BtuD is the ATP-binding subunit of the vitamin B12 importer of Vibrio cholerae serotype O1. The site addressed here was a surface of helices and loops, with a hydrophobic patch bordered by polar side chains and accessible backbone.

Target sequence: MIRVNSLQVDSRLLPLSLQANAGEVWHVIGPNGCGKSTLLAALAGMIPFSGSVQVDGLDVSQASLSELARHRAYLAQNNKPSFQLHVFQYLALSVPANVALECSEVASEIDQISRLLNIDDKLHRSIHQLSGGEWQRVRLAGSCLQVSPVLNPSARLLIWDEPAAPLDIAQESLLYRLIERMAGQGLTVIMANHDLNRTLRHADQVLLLSRGVLYRAGSAKEVLTQEVLQSVFGTSIRRVELEGHPHLLFD

Starting binder, 69 residues: SALRAEFRRLAEAVSGDEPISEEKLEEFAEFFSELRGDDFDLDEDDEESAEEVFEMAEKLERFKELQDR

Backbone model:
């Protein structure tokens, strides 16, 4: 269980509260600059904040980063470093610190996760030889290793900041199947997302931010209404029903 | 510091033969801190952290050998 009480980050994010249960997928949405990345960084313990954040009773503000790493993984927005690094080195560095790299479970997990993300043929490539989509899938693989139930059975929380942004349509579909699998294993997923139709289809709960304030929270269907979305995004949006399922149409 | 020296050794081993500027070294340490969930301060004399970074470099070389077999 993830409990957030009156979380505030200076003037960038005004107080908000939420409670997320095991296996739930939460989407944070809103216009660019509304506080999505600030919220996720605070939940991960990467920036100071007021209020409280607890991951299964662990106080995020009091825990060391190594203690947090046993309970959550955090993937910030894509930023490729300027130095050379091979894919297998990145994945090895992503393995939890207390796990020996020579352990057969590590090799097995790296092989399985890299095949799931279609990067198994890229392990000996430099990250600078990768497309943006390939690099993102490598980063996602590292994050999956950090919360692997085999390598880190204490993991409870996955925090991903716009993980689909550099992915094509097929890769995005693969990502959402992976998220569904991880949530089914009991992880709580909190992710920033810009594709509102994906949020409508896949999110259990939605946090709509606007100008640093929690504007609406609730189920995807309760939040992603025509009136609410037009108020926050300032654009013409229609919600229609196709074969019993809601869809958003943009002008 | 001993930690700075070990991070430089690790960064040069990982990135190849190029000397690492101080700017790139700081970027490397920040990247590793975020990835590993540790907080490395290159300006502090921290022998325990330096030993950890040294062991990390040794493990990466071993892992590369296992992958190439």
């Amino acid at each position: 269980m993830i409990r957030v009480n009156s979380l505030q980050v200076d003037s960038r994010l005004l107080p908000l509260s939420l409670q997320a249960n095991a296996g739930e997928v939460w989407h944070v949405i809103g216009p660019n600059g509304c506080g999505k990345s600030t919220l996720l960084a605070a939940l991960a313990g990467m920036i100071p904040f007021s209020g409280s954040v607890q991951v299964d009773g662990l106080d995020v503000s009091q825990a060391s980063l190594s203690e947090l790493a046993r309970h959550r993984a955090y993937l910030a927005q894509n930023n490729k470093p300027s130095f050379q690094l091979h894919v297998f080195q990145y994945l090895a560095l992503s393995v939890p610190a207390n796990v020996a790299l020579e352990c057969s479970e590590v090799a097995s997990e790296i092989d399985q996760i890299s095949r799931l993300l279609n990067i198994d043929d890229k392990l000996h490539r430099s990250i600078h030889q990768l497309s943006g989509g390939e690099w993102q899938r490598v980063r996602l693989a590292g994050s999956c290793l950090q919360v692997s139930p085999v390598l880190n059975p204490s993991a409870r929380l996955l925090i991903w900041d716009e993980p689909a942004a550099p992915l094509d349509i097929a890769q995005e579909s693969l990502l959402y199947r992976l998220i569904e699998r991880m949530a089914g294993q009991g992880l709580t997923v909190i992710m920033a997302n810009h594709d509102l139709n994906r949020t409508l289809r896949h999110a259990d709960q939605v946090l709509l931010l606007s100008r640093g304030v929690l504007y609406r929270a609730g189920s995807a269907k309760e939040v992603l209404t025509q009136e609410v979305l037009q108020s926050v995004f300032g654009t013409s949006i229609r919600r229609v029903e196709l074969e019993g399922h809601p869809h958003l149409l943009f002008d | 510091s001993a930690l700075r020296a070990e991070f430089r050794r690790l960064a040069e081993a990982v990135s190849g033969d190029e000397p690492i500027s101080e700017e790139k070294l700081e970027e490397f340490a920040e990247f590793f801190s975020e990835l590993r969930g540790d907080d490395f301060d290159l300006d502090e004399d921290d022998e325990e952290s330096a030993e950890e970074v040294f062991e990390m470099a040794e493990k990466l070389e071993r892992f590369k050998e296992l992958q190439d077999r």

The minibinder's second helix lay across target Pro81, Phe83, Leu85, Tyr90 and Leu93, while its third reached toward Phe88 and Leu101. All complexes were computed models, and all outcomes were predictions drawn from them rather than measurements. Each trial made substitutions in the parent, the best binder up to that point, and was compared with it.

## Trial 1: Asp38 and Leu66

Changing aspartate 38 to glutamate and leucine 66 to arginine greatly improved the modelled interface. In the loop after binder helix 2, Asp38 had only grazed target Leu65, whereas the longer glutamate lay against Leu65 and Ser66. In helix 3, Arg66 gave up the leucine's contact with target Glu102 and found no regular partner. The added loop contact may have helped, but neither substitution was tested alone. Both were carried forward.

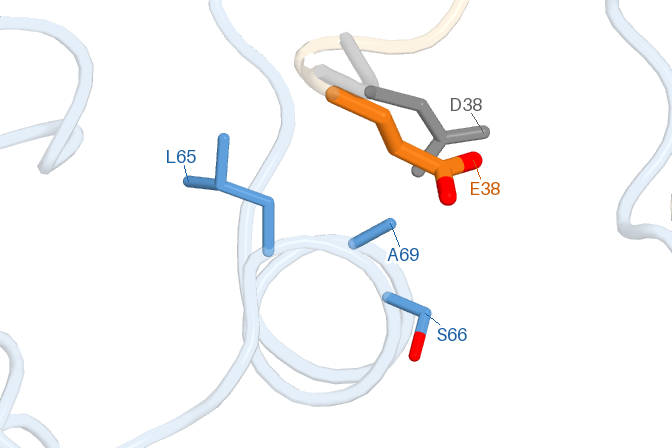
Aspartate 38 to glutamate near target Leu65, Ser66 and Ala69, with the old binder overlaid on the new pose, the old side chain gray, the new one orange and target residues blue. Here and below, any dashes link polar atoms that lie close in one sampled model; some don't hold up in repeat predictions, and the text doesn't count them.

## Trial 2: Phe31 and Arg36

With phenylalanine 31 to isoleucine and arginine 36 to isoleucine, the design was far less likely to bind, by the model. In the parent's helix 2, Phe31 contacted target Pro81, Phe83, Leu85 and Tyr90, and Arg36 hydrogen-bonded to the backbone of target Leu93 and Val95. Isoleucine offers neither a broad ring nor a side-chain donor, but the variant could not be placed reliably, so its contacts were unknown.

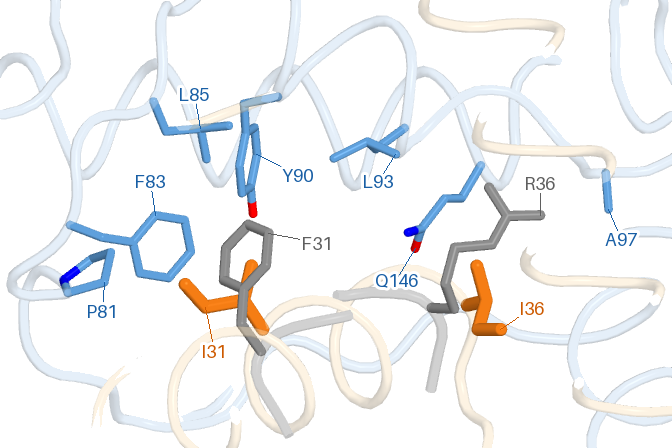
Phenylalanine 31 and arginine 36, each to isoleucine, near target Phe83, Tyr90 and Leu93.

## Trial 3: Lys59

Lysine 59 to alanine left the prediction essentially unchanged. This helix 3 position lost its hydrogen bonds to the backbone of target Ala97 and Val99 but still touched Leu101, suggesting that those bonds contributed little. The parent was retained.

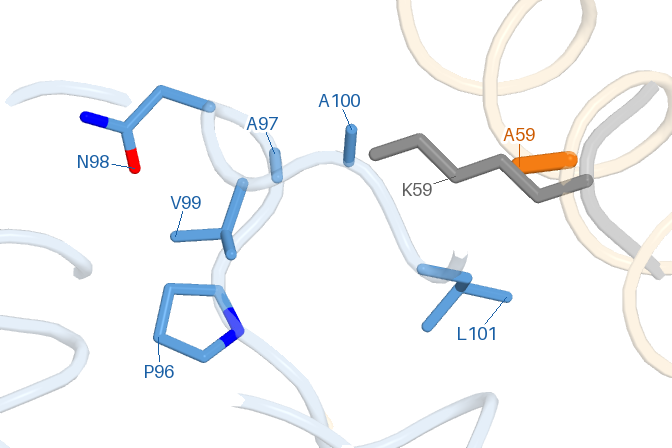
Lysine 59 to alanine beside target Ala97, Val99 and Leu101.

## Trial 4: Glu27 and Leu35

Glutamate 27 to lysine, combined with leucine 35 to phenylalanine, made the modelled interface deteriorate sharply. On binder helix 2, Glu27 had hydrogen-bonded to target Ser82, and Leu35 had rested against target Tyr90 and Leu93. The variant had no dependable binding pose. Charge reversal, crowding by the larger ring, or both could have been responsible.

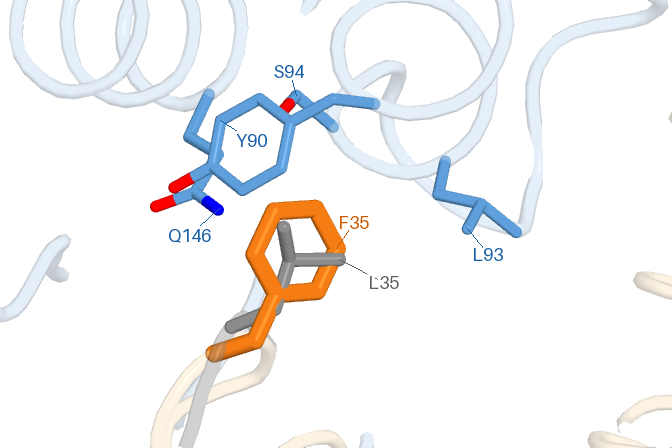
Leucine 35 to phenylalanine among target Tyr90, Leu93, Ser94 and Gln146.

## Trial 5: Arg36

Arginine 36 to valine made binding much less likely, by the model. Valine could not replace the hydrogen bonds to the backbone of target Leu93 and Val95, and made only glancing contacts. Binder Leu10, Glu38 and Glu52 also lost contact with target Leu93, Ser66 and Ala97, respectively. The arginine therefore appeared to help seat the surrounding interface, and it was kept.

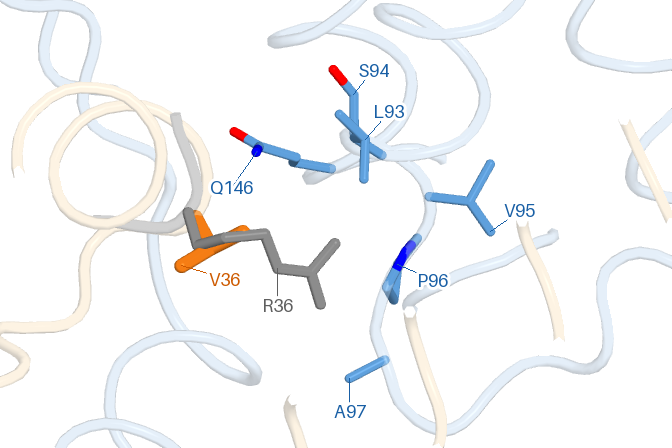
Arginine 36 to valine facing target Leu93, Val95 and Gln146.

## Trial 6: Ser15

After the substitution of serine 15 to phenylalanine, the modelled interface improved. Ser15, on binder helix 1, had scarcely reached target Gln84. The new ring met target Phe83, already contacted by binder Phe28 and Phe31, and probably buried more of that hydrophobic side chain. This variant became the parent.

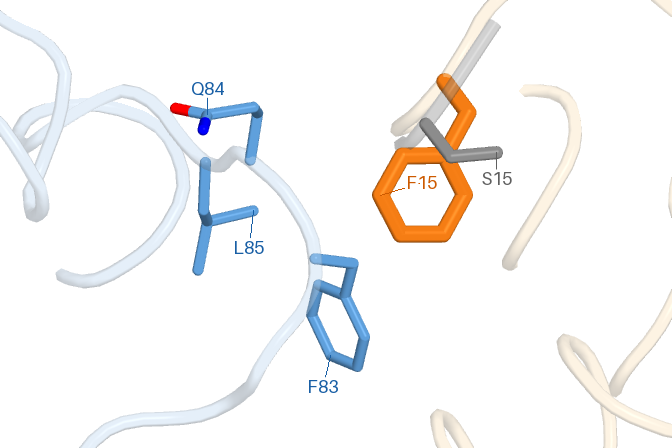
Serine 15 to phenylalanine beside target Phe83, Gln84 and Leu85.

## Trial 7: Arg36

Arginine 36 to methionine caused a large deterioration in the modelled interface. Methionine only brushed target Arg72, Leu93 and Ala97, and the backbone hydrogen bonds were again lost. New contacts at the end of binder helix 3 did not compensate. Since a long, flexible side chain fared poorly just as valine had, the missing property was probably hydrogen bonding rather than reach.

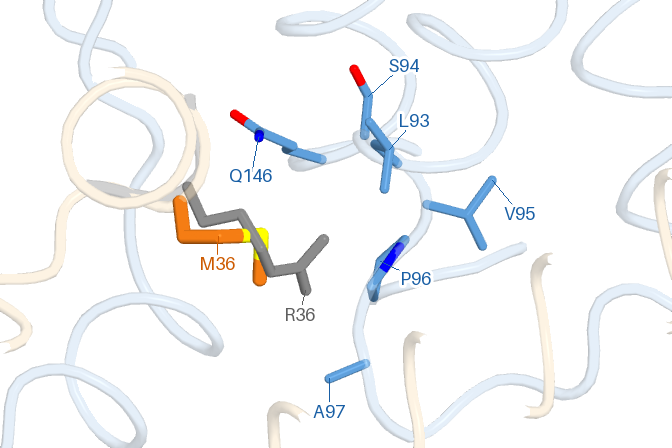
Arginine 36 to methionine near target Leu93, Val95 and Ala97.

## Trial 8: Glu48

Shortening glutamate 48 to aspartate had no appreciable effect on predicted binding. The glutamate, on binder helix 3, had made marginal contact with target Ser66, and the aspartate made none consistently. There was apparently little to lose here, and the parent stood.

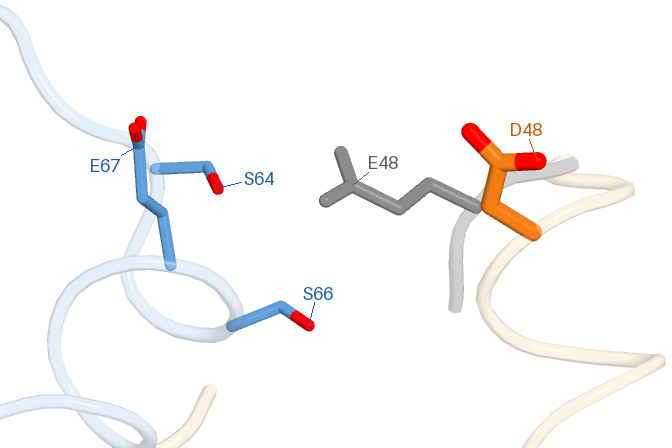
Glutamate 48 to aspartate near target Ser64, Ser66 and Glu67.

## Trial 9: Glu27 and Arg36

A variant carrying glutamate 27 to leucine and arginine 36 to histidine was about as likely to bind as the parent, by the model. Binder Leu27 lost the hydrogen bond to target Ser82 but stayed against Phe83. Binder His36 kept a hydrogen bond to the backbone of target Leu93 and contacted Ser94, although the bond to Val95 disappeared. Unlike valine and methionine, histidine has a side-chain donor, which may explain why it was tolerated in this pair. Neither substitution was adopted.

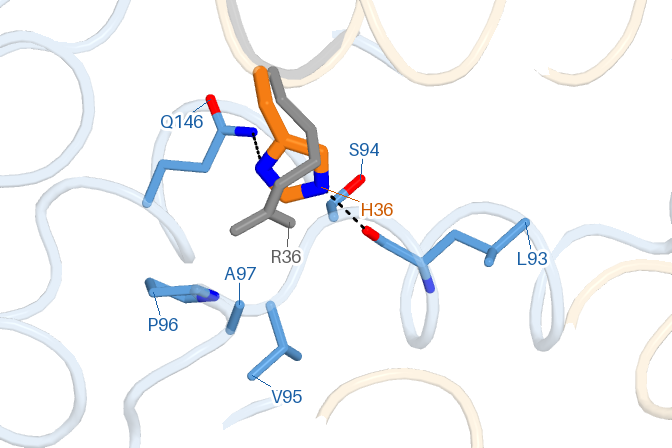
Arginine 36 to histidine beside target Leu93, Ser94 and Val95.

## Trial 10: Glu27 and Met56

With glutamate 27 to isoleucine and methionine 56 to leucine, the modelled interface held level. Binder Ile27 preserved the contact with target Phe83 without bonding to Ser82, again suggesting that this bond was dispensable. On helix 3, Leu56 took over the methionine's hydrophobic contact with target Leu93. The parent was unchanged.

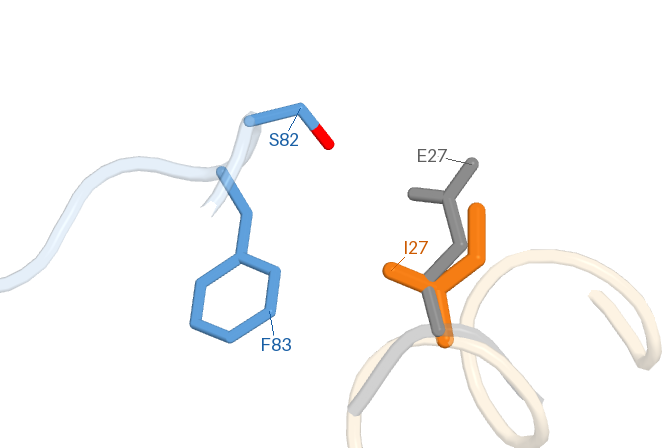
Glutamate 27 to isoleucine next to target Ser82 and Phe83.

## Trial 11: Lys59

Lysine 59 to valine made binding neither more nor less likely, by the model. The hydrogen bond to the backbone of target Ala97 gave way to a faint contact with Ala92, while binder Met56 and Leu60 gained contacts nearby. As in the alanine trial, the lysine seemed unnecessary, but it remained in the parent.

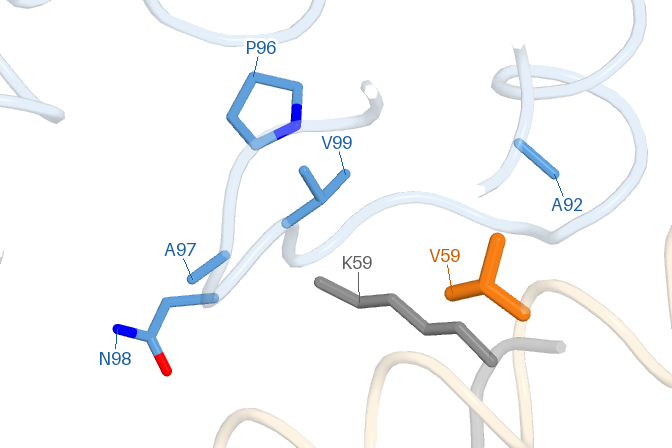
Lysine 59 to valine near target Ala92 and Ala97.

## Trial 12: Phe28 and Phe31

When phenylalanine 28 to asparagine was paired with phenylalanine 31 to tyrosine, the modelled interface deteriorated severely. Both original helix 2 rings had contacted target Phe83, and no trustworthy pose emerged for their replacements. Each substitution put a polar group into a hydrophobic cluster, a plausible cost that could not be assigned to either one.

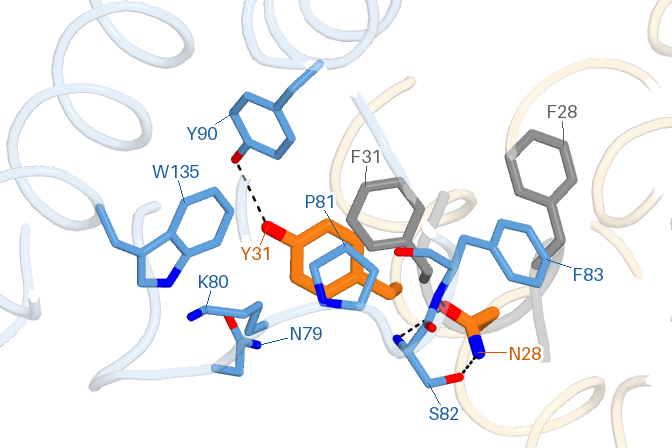
Phenylalanine 28 to asparagine and phenylalanine 31 to tyrosine around target Pro81, Phe83 and Tyr90.

## Trial 13: Phe31 and Asp39

Phenylalanine 31 to isoleucine, this time with aspartate 39 to tryptophan, left the design far less likely to bind, by the model. Binder Ile31 still reached target Pro81 and Phe83, but no longer Leu85 or Tyr90. In the binder loop, Trp39 exchanged a slight contact with target Leu65 for packing against Met46, and binder Glu34 gained a salt bridge to target Arg139. Poorer coverage of the hydrophobic patch probably outweighed these gains, although a cost from tryptophan was not excluded.

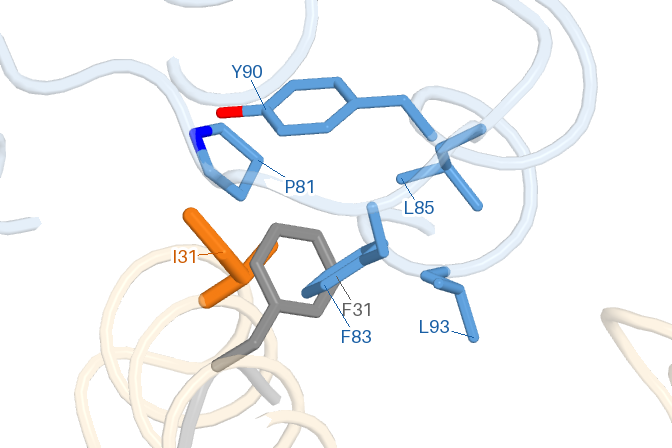
Phenylalanine 31 to isoleucine among target Pro81, Phe83, Leu85 and Tyr90.

## Trial 14: Glu52 and Met56

Following glutamate 52 to threonine and methionine 56 to leucine, the modelled interface deteriorated. Both helix 3 contacts became tenuous, that of position 52 with target Ala97 and that of position 56 with target Leu93. Leu56 had been tolerated in trial 10, which pointed to the shorter threonine or to the combination. Both substitutions were discarded.

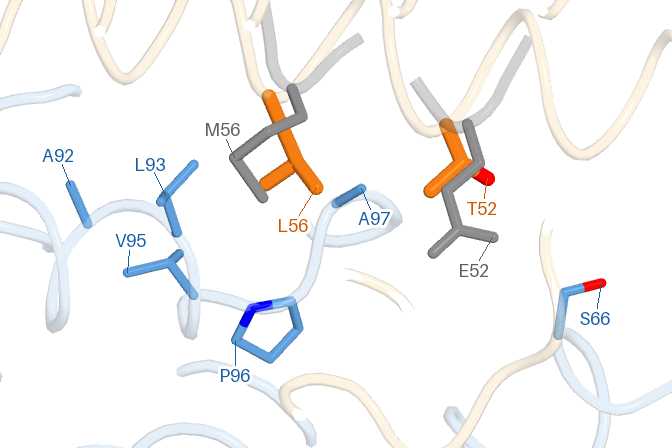
Glutamate 52 to threonine and methionine 56 to leucine near target Ala92, Leu93 and Ala97.

## Trial 15: Glu55

Glutamate 55 to glutamine produced no clear shift in predicted binding. The glutamate, on binder helix 3, had skimmed target Ala97 and Asn98, and the neutral glutamine had no persistent partner. The charge at this peripheral position appeared unimportant, and the substitution was not kept.

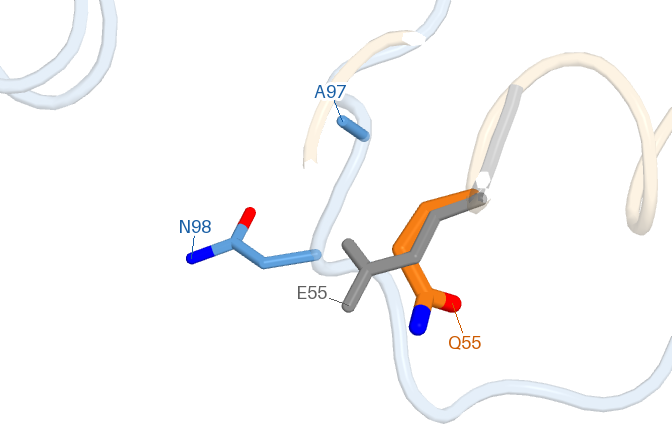
Glutamate 55 to glutamine beside target Ala97 and Asn98.

## The resulting design

The best design was the trial 6 variant, which combined aspartate 38 to glutamate, leucine 66 to arginine and serine 15 to phenylalanine. By the model, it was far more likely to bind than the starting binder, and its interface was predicted with confidence. In this complex, binder Arg66 contacted target Cys103.

Final sequence: SALRAEFRRLAEAVFGDEPISEEKLEEFAEFFSELRGEDFDLDEDDEESAEEVFEMAEKLERFKERQDR

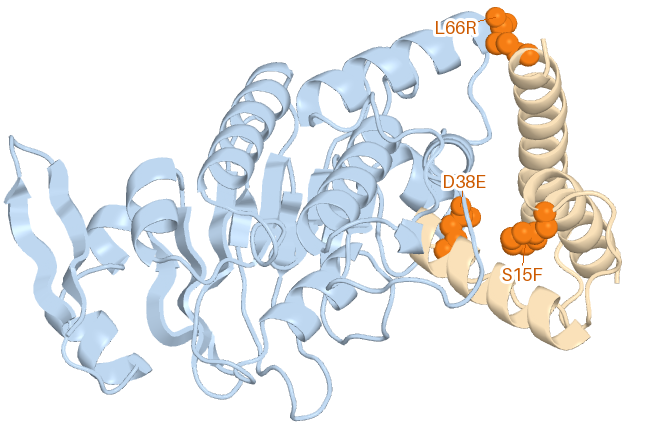
The final complex, with the target pale blue, the binder pale orange and side chains that differ from the start as orange spheres.

## What the predictions favored

The predictions favored hydrophobic coverage of target Phe83, Leu85, Tyr90 and Leu93, supplied by binder phenylalanines 15, 28 and 31 together with Leu35. Of these, only position 15 was tested alone. Position 36 appeared to need a hydrogen-bond donor for the target backbone at Leu93, either arginine or, in one paired trial, histidine. Glu38 and Arg66 were favored as a pair, and Glu52 may have been useful for its reach to target Ala97.

Binder positions 48, 55 and 59 tolerated the substitutions tried, and position 27 accepted aliphatic side chains that kept contact with target Phe83. The predictions argued most directly against a nonpolar residue at position 36. On evidence from paired substitutions, they also disfavored shrinking the rings at 28 and 31 or making them polar, and combining a positive charge at 27 with added bulk at 35.